Side chain swaps in a minibinder against Cas2

The target is CRISPR-associated endoribonuclease Cas2 2 from Thermoprotei.

Target sequence: MKLLVVYDVSDDSKRNKLANNLKKLGLERIQRSAFEGDIDSQRVKDLVRVVKLIVDTNTDIVHIIPLGIRDWERRIVIGREGLEEWLV

Starting binder sequence: SLLTRSLALFVDLGILVRKRYLKTGDPEYRNMAEVIIAYMKKIMKNLRKAVKELKKEGSKEAKKEVKEAKKTLKEAEKVIKESQKMFGIPS

This is the structural model for those sequences.
Amino acid sequence: MKLLVVYDVSDDSKRNKLANNLKKLGLERIQRSAFEGDIDSQRVKDLVRVVKLIVDTNTDIVHIIPLGIRDWERRIVIGREGLEEWLV
Amino acid sequence: SLLTRSLALFVDLGILVRKRYLKTGDPEYRNMAEVIIAYMKKIMKNLRKAVKELKKEGSKEAKKEVKEAKKTLKEAEKVIKESQKMFGIPS
């Protein structure tokens, strides 16, 4: 499954930790706060767990987006509770 | 606001995807552009709603947020138009 991960993480230390973990999962940086890559669908759970451990959902947001345009509803947004409803 | 921050991230990414397509010709950037545009349109719809509510509030912080949001919305509209033209993506 090809994924795009786009994030805004306020704390520099947490942002660096997130980037390092995304690299360890096999994703490649394409921009300052964006990673892309092919990841096993079972490893998506590991990705979500890593993000939840690192980010502060009060200040931070992470978008995990499948790159098939028909897969919009399979996107994962990690941030303040209810944020996903904003984006719909 | 988180909506404005999210939209700005996708504006920057949309510009990057265009540049990489021009460099490489890789059709995967067309597919990525379609996903990015769909995301931006949904964020923009909800951000316009939020701007309407912030205008009712009228505080100094709300006016600053409205100004930032309107700037980002304008940038997003430009990126969407240019990407639709380049990639042949319908409105």

Every structure here is computed, and every outcome is inferred from those predictions rather than measured.

Trial 1 makes two swaps in the binder, leucine 9 to methionine in helix 1 and asparagine 46 to tyrosine in helix 2. Leu9 lies against target Val6, Tyr7 and Asp8, while Asn46 rests on target Trp86 and hydrogen-bonds to its backbone. The result is a predicted loss against the parent, meaning the best design so far. Met9 keeps the same neighbors, but Tyr46 meets Trp86 without the hydrogen bond, and binder Met32 leaves target Glu36. The missing bond may matter, though the two swaps cannot be separated.

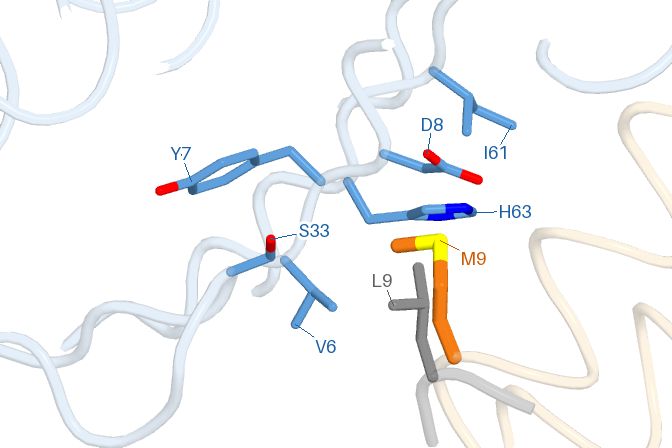
Leucine 9 to methionine, with the old side chain gray, the new one orange, and target residues including Val6, Tyr7 and Asp8 blue. Throughout, dashed lines are the polar contacts of just the one model drawn; the text follows the consensus of the predictions, so the two can differ.

Trial 2 changes arginine 20 to isoleucine in helix 1. Arg20 leans on target Ile30 and hydrogen-bonds to its backbone. Predicted binding is about level, and the parent stays. Ile20 has no lasting partner, but binder Leu13 now reaches target Ala34, and binder Met32 and Ile36 reach target Leu4. This added nonpolar contact may offset what the arginine supplied.

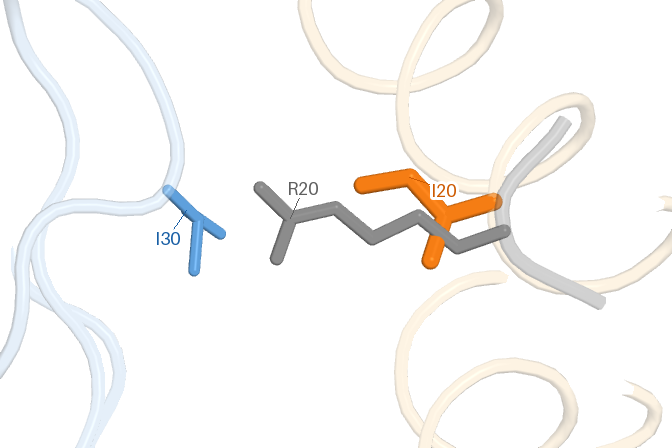
Arginine 20 to isoleucine, beside target Ile30.

Trial 3 swaps asparagine 46 to tryptophan, again replacing the amide bonded to the backbone of target Trp86. A predicted loss follows. Trp46 still touches Trp86 but makes no hydrogen bond. Both aromatic residues tried here lose that bond, suggesting that a small, well-placed polar group is worth more than a large ring.

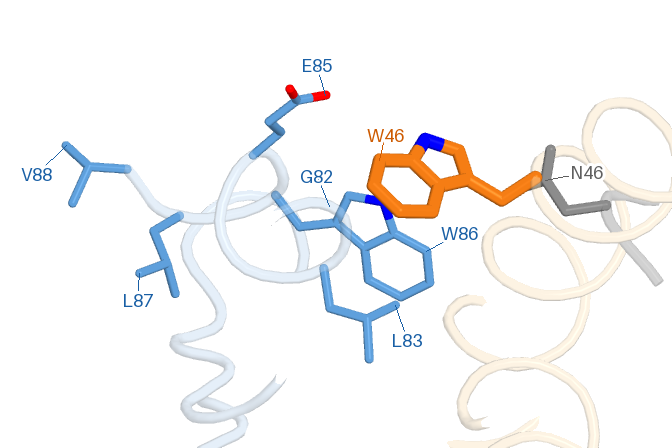
Asparagine 46 to tryptophan, near target Leu83, Glu85, Trp86 and Leu87.

Trial 4 changes leucine 9 to lysine, at the spot facing target Val6, Tyr7 and Asp8. This is a predicted gain, and Lys9 enters the parent. It keeps those contacts and adds a hydrogen bond to target Ser33, although binder Leu2 leaves target Leu83. Lysine probably suits the site because its carbon chain can pack much as leucine does while its amino group reaches a polar partner.

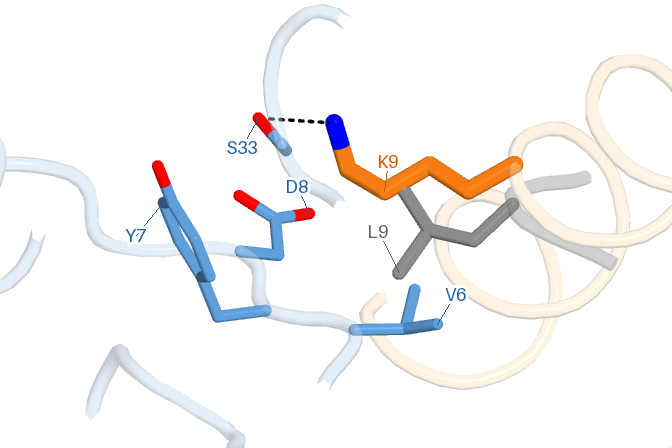
Leucine 9 to lysine, with target Val6, Tyr7, Asp8 and Ser33.

Trial 5 combines serine 6 to asparagine in helix 1 with isoleucine 43 to glutamate in helix 2. Ser6 hydrogen-bonds to target His63, and Ile43 sits against target Trp86. The predicted loss is large. The binder can no longer be placed reliably, so there are no new contacts to read. Crowding near His63 or a charge against the tryptophan could each be responsible.

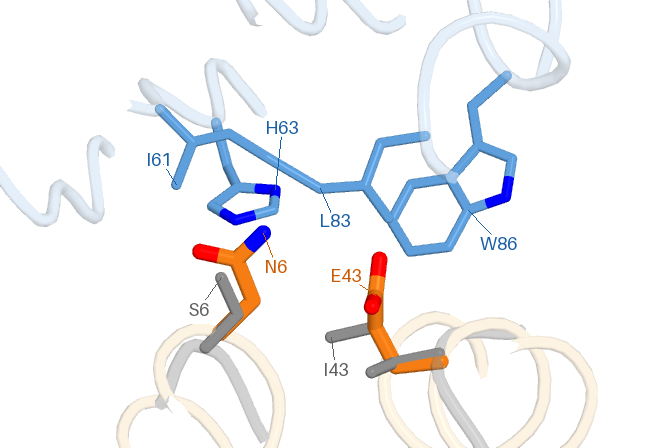
Serine 6 to asparagine and isoleucine 43 to glutamate, overlaid on the parent's pose near target His63 and Trp86.

Trial 6 swaps lysine 42 to phenylalanine in helix 2, where Lys42 lies near another positive charge, target Arg75. It brings a large predicted loss, and the binding arrangement becomes uncertain. Removing a repulsion might be expected to help, so the contacts do not explain this result.

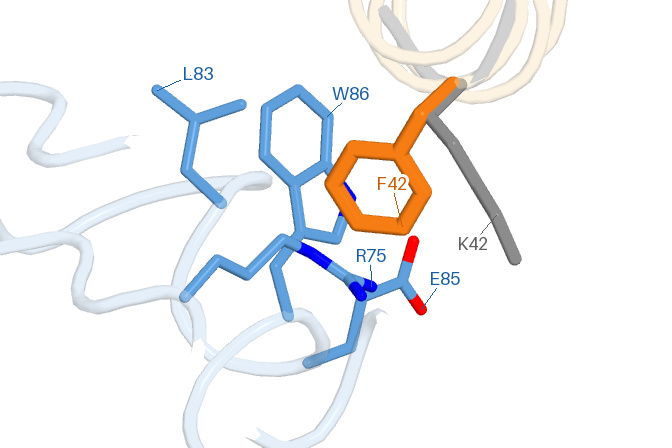
Lysine 42 to phenylalanine, overlaid on the parent's pose near target Arg75, Glu85 and Trp86.

Trial 7 changes aspartate 12 to asparagine in helix 1. Asp12 is linked to target Gln31 by a backbone hydrogen bond. The outcome is a large predicted loss, with no dependable model of the complex. The two side chains are nearly the same shape, so the negative charge may matter, but the backbone bond does not show why.

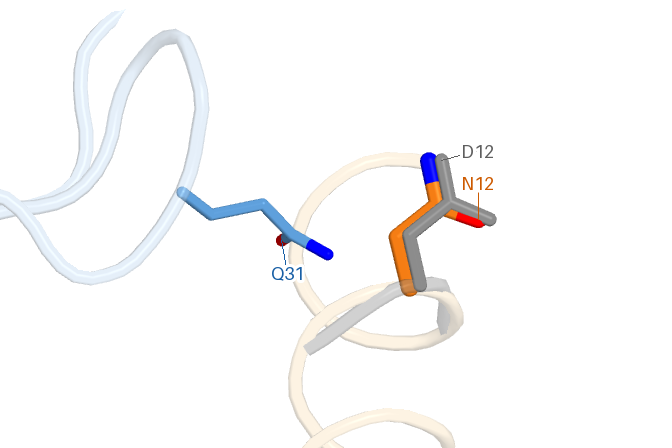
Aspartate 12 to asparagine, overlaid on the parent's pose beside target Gln31.

Trial 8 takes phenylalanine 10 to methionine in helix 1. The ring of Phe10 covers Val6, His63 and Ile65 on the target's strands. A large loss is predicted. Met10 retains Val6 and His63 but misses Ile65, and binder Lys9 slips away from target Tyr7. A thin, flexible chain seems unable to cover this patch as a broad ring does.

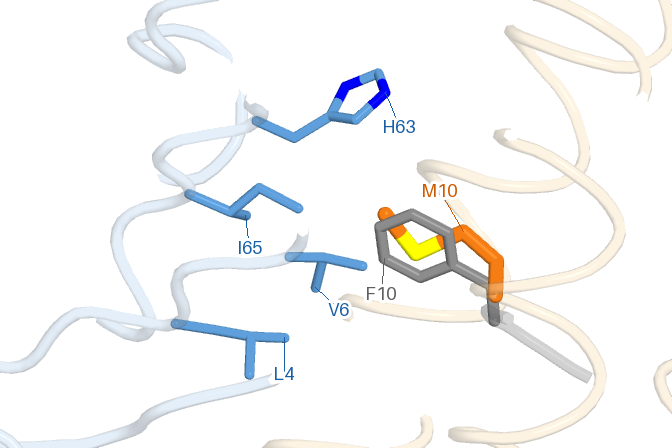
Phenylalanine 10 to methionine, with target Leu4, Val6, His63 and Ile65.

Trial 9 swaps lysine 9 to isoleucine. Lys9 runs along target Val6, Tyr7 and Asp8 and hydrogen-bonds to Ser33. The variant shows a large predicted loss. Ile9 touches only Val6 and Asp8, and binder Asp12 loses its bond to target Gln31. New contacts from binder Leu2 to target Leu83 and binder Tyr39 to target Leu87 do not compensate. Isoleucine likely falls short because it lacks lysine's reach and polar tip.

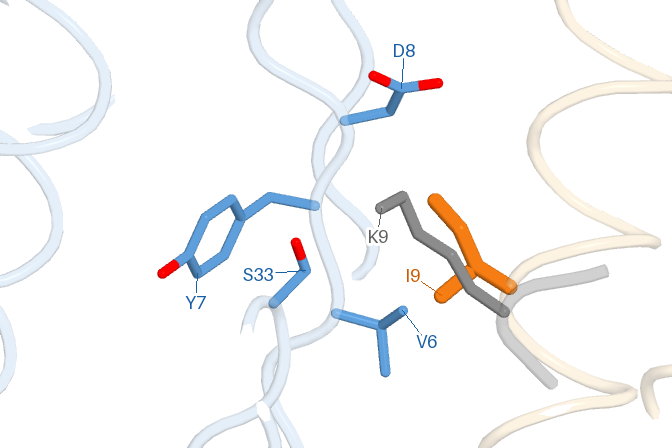
Lysine 9 to isoleucine, among target Val6, Tyr7, Asp8 and Ser33.

Trial 10 changes isoleucine 43 to threonine, altering a side chain that rests on target Trp86. Here the prediction is a large loss, and the binder finds no trustworthy position. Threonine is smaller and more polar, so Trp86 probably needs a substantial nonpolar partner. That reading also fits the glutamate in trial 5, without clearing Asn6.

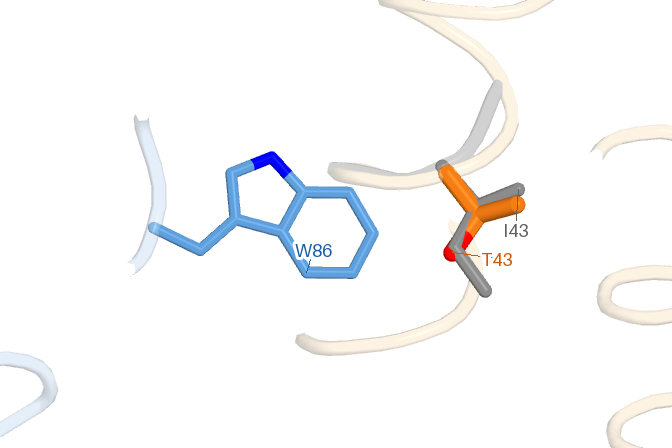
Isoleucine 43 to threonine, overlaid on the parent's pose beside target Trp86.

Trial 11 pairs leucine 16 to alanine in helix 1 with alanine 38 to glutamate in helix 2. Leu16 contacts target Gln31, and Ala38 contacts target Trp72. Together they give a predicted gain, and both are carried forward. Ala16 still meets Gln31, while Glu38 has no consistent partner. Binder Leu13 gains target Ala34 and binder Ile43 gains target Leu87. Meanwhile, binder Lys9 leaves target Val6 and Tyr7, and binder Asp12 loses its bond to Gln31. The binder appears to settle differently, but this trial alone cannot credit either swap.

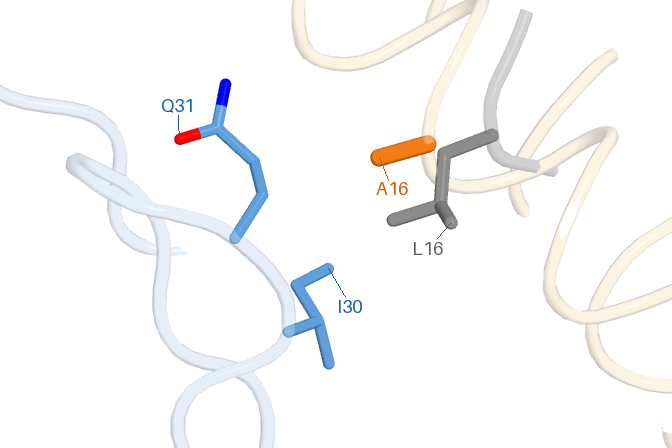
Leucine 16 to alanine, beside target Ile30 and Gln31.

Trial 12 returns alanine 16 to leucine, opposite target Gln31, while keeping Glu38. The reversal produces a large predicted loss. Leu16 touches Gln31 and the bond from binder Asp12 returns, but binder Ile43 loses target Leu87. This isolates position 16: with Glu38 present, alanine is strongly favored, perhaps because less bulk against the target strand lets the rest of the binder seat better.

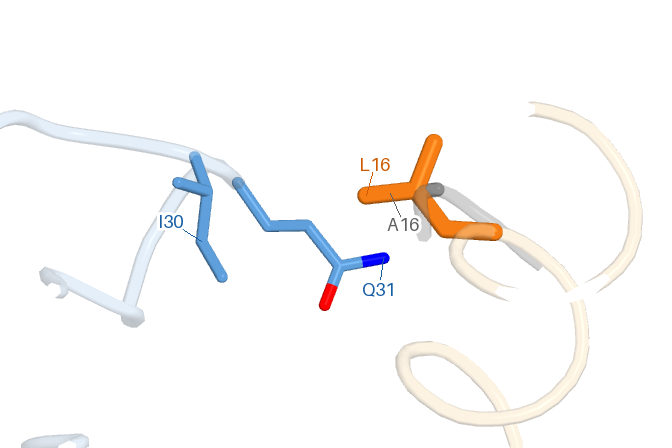
Alanine 16 to leucine, beside target Ile30 and Gln31.

Trial 13 swaps lysine 9 to asparagine. In this parent, Lys9 touches target Asp8 and hydrogen-bonds to target Ser33. The swap registers as a predicted loss. Asn9 only grazes target Val6, Tyr7 and Asp8. Binder Tyr39 gains a hydrogen bond to target Arg75, but binder Leu3, Ile43 and Asn46 each give up an interaction with target Trp86 or Leu87. Polarity alone seems insufficient without lysine's length or charge.

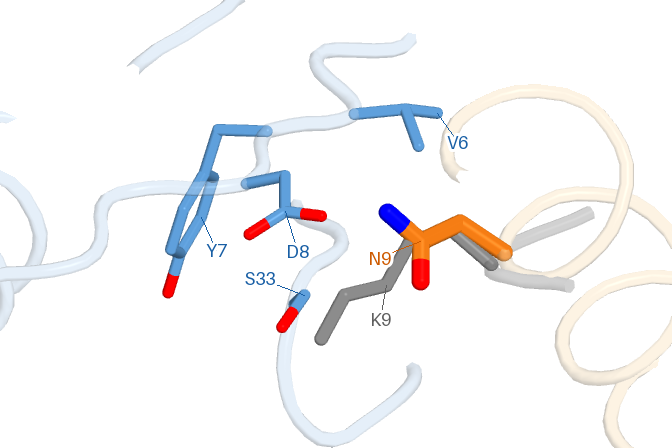
Lysine 9 to asparagine, with target Val6, Tyr7, Asp8 and Ser33.

Trial 14 changes phenylalanine 10 to isoleucine, replacing the ring over target Val6, His63 and Ile65. A loss is predicted. Ile10 reaches only Val6, while binder Ile43 parts from target Leu87 and binder Asn46 from target Trp86. As with methionine, being nonpolar is apparently not enough when the side chain cannot span the patch.

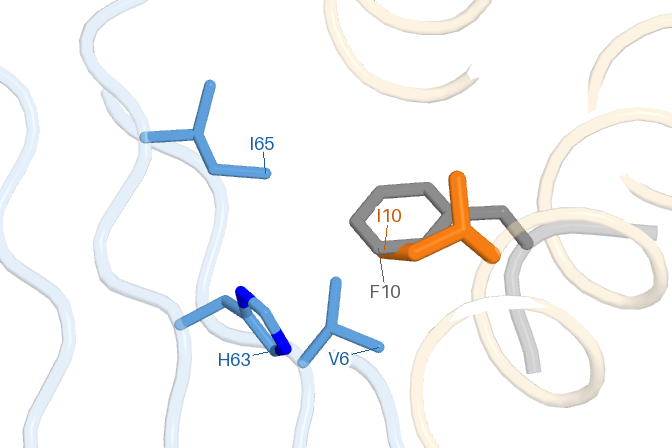
Phenylalanine 10 to isoleucine, facing target Val6, His63 and Ile65.

Trial 15 takes lysine 9 to phenylalanine, at the contact with target Asp8 and Ser33. This yields a large predicted loss and leaves the binder's placement unresolved. A rigid ring cannot supply the hydrogen bond to Ser33 and may be too wide for a space that suits lysine.

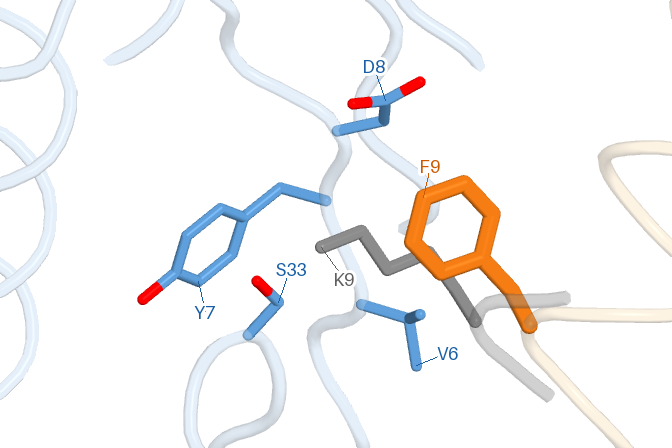
Lysine 9 to phenylalanine, overlaid on the parent's pose near target Val6, Tyr7, Asp8 and Ser33.

Trial 16 swaps serine 6 to tyrosine, replacing the small residue bonded to target His63. The result is a large predicted loss. Tyr6 hydrogen-bonds to His63 and to the backbone of target Val6, and also presses on target Tyr7, Asp8 and Ile61. Binder Leu2, Lys9 and Asp12 gain contacts too. However, binder Arg5 loses its packing against Asp8 and its bond to the backbone of target Thr59, and binder Phe10 loses His63. The tyrosine probably displaces neighbors whose interactions are worth more than its own.

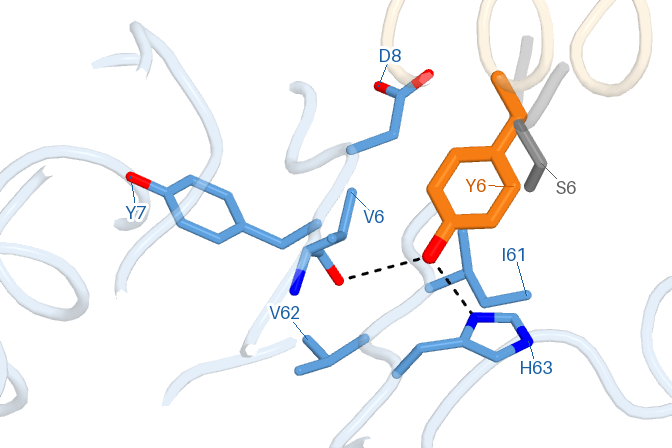
Serine 6 to tyrosine, among target Val6, Tyr7, Asp8, Ile61 and His63.

Trial 17 changes glycine 14 to leucine in helix 1, at a position with no persistent target contact. A gain is predicted, and Leu14 joins the parent. The leucine makes no persistent contact either, so the interface offers no explanation. Leucine favors a helix much more than glycine does, and it may steady the helix that presents binder Phe10 and Leu13.

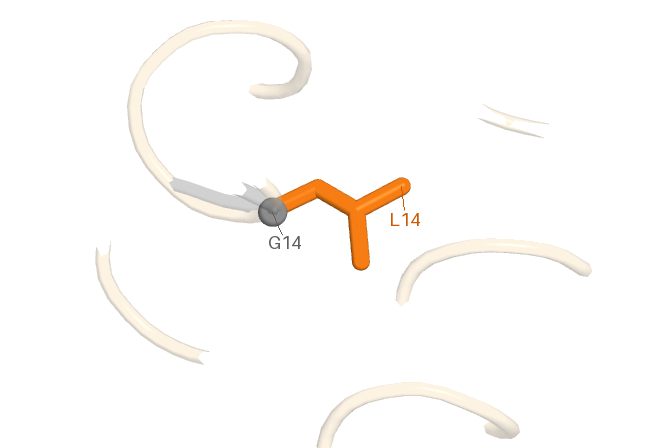
Glycine 14 to leucine, with no target residue near enough to draw.

Trial 18 combines phenylalanine 10 to arginine with glutamate 38 to leucine. Phe10 spans target Val6, His63 and Ile65, whereas Glu38 just brushes target Trp72. The pair gives a large predicted loss, with no reliable bound arrangement. A charge on the largely nonpolar patch is a plausible cause, given the other swaps at position 10, but Leu38 may contribute.

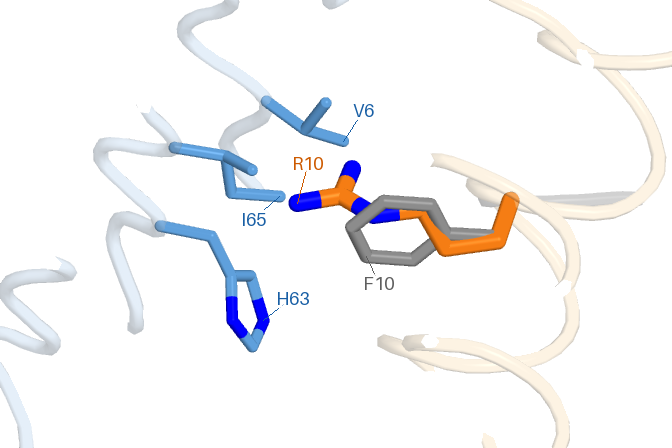
Phenylalanine 10 to arginine, overlaid on the parent's pose near target Val6, His63 and Ile65.

Trial 19 swaps alanine 16 to leucine, now with Leu14 present. Ala16 still sits against target Gln31. The predicted loss is large, and this time the complex cannot be modelled with confidence. Whatever Leu14 contributes, it does not appear to make room for leucine at position 16.

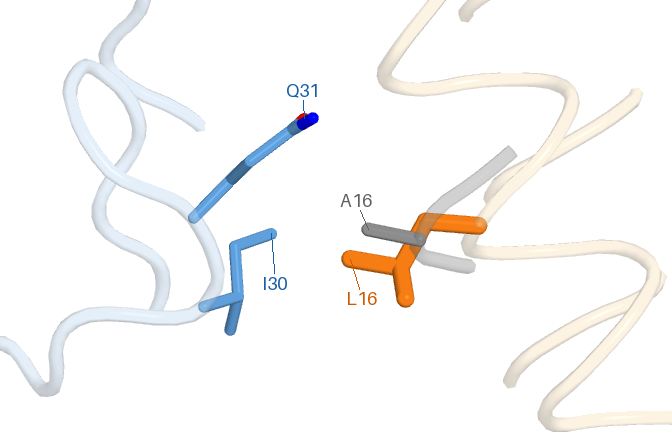
Alanine 16 to leucine, overlaid on the parent's pose beside target Ile30 and Gln31.

The best design overall comes from trial 17. It differs from the start by carrying Lys9, Leu14, Ala16 and Glu38, which together give a large predicted gain and a confidently modelled interface.

Final binder sequence: SLLTRSLAKFVDLLIAVRKRYLKTGDPEYRNMAEVIIEYMKKIMKNLRKAVKELKKEGSKEAKKEVKEAKKTLKEAEKVIKESQKMFGIPS

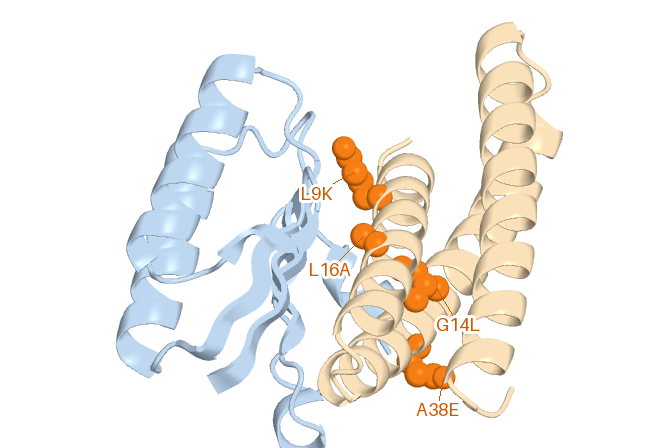
The whole final complex, with the target pale blue, the binder pale orange, and side chains that differ from the start as orange spheres.

Against this target, the predictions favor a binder whose first helix matches the target's strands and adjoining loops in both size and chemistry. Position 10 prefers phenylalanine's broad ring over target Val6, His63 and Ile65. Position 9 prefers lysine, long and flexible enough to lie beside target Asp8 and bond to Ser33. Small residues are favored at position 6, where serine bonds to target His63, and at position 16, where alanine meets target Gln31. Aspartate is preferred to asparagine at 12, and leucine to glycine at 14, for reasons the contacts leave open.

On the second helix, the predictions favor nonpolar Ile43 and hydrogen-bonding Asn46 near target Trp86, and Lys42 over phenylalanine despite the nearby target Arg75. The modelled interface also includes a salt bridge from binder Arg5 to target Asp8, and binder Tyr39 lying against target His63, Ile65, Trp72 and Arg75, though no swap tests either. The changes to avoid, by these predictions, are added bulk at 6 or 16, a shorter or purely nonpolar side chain at 9, removal of the ring at 10, a polar residue at 43, and an aromatic residue at 46.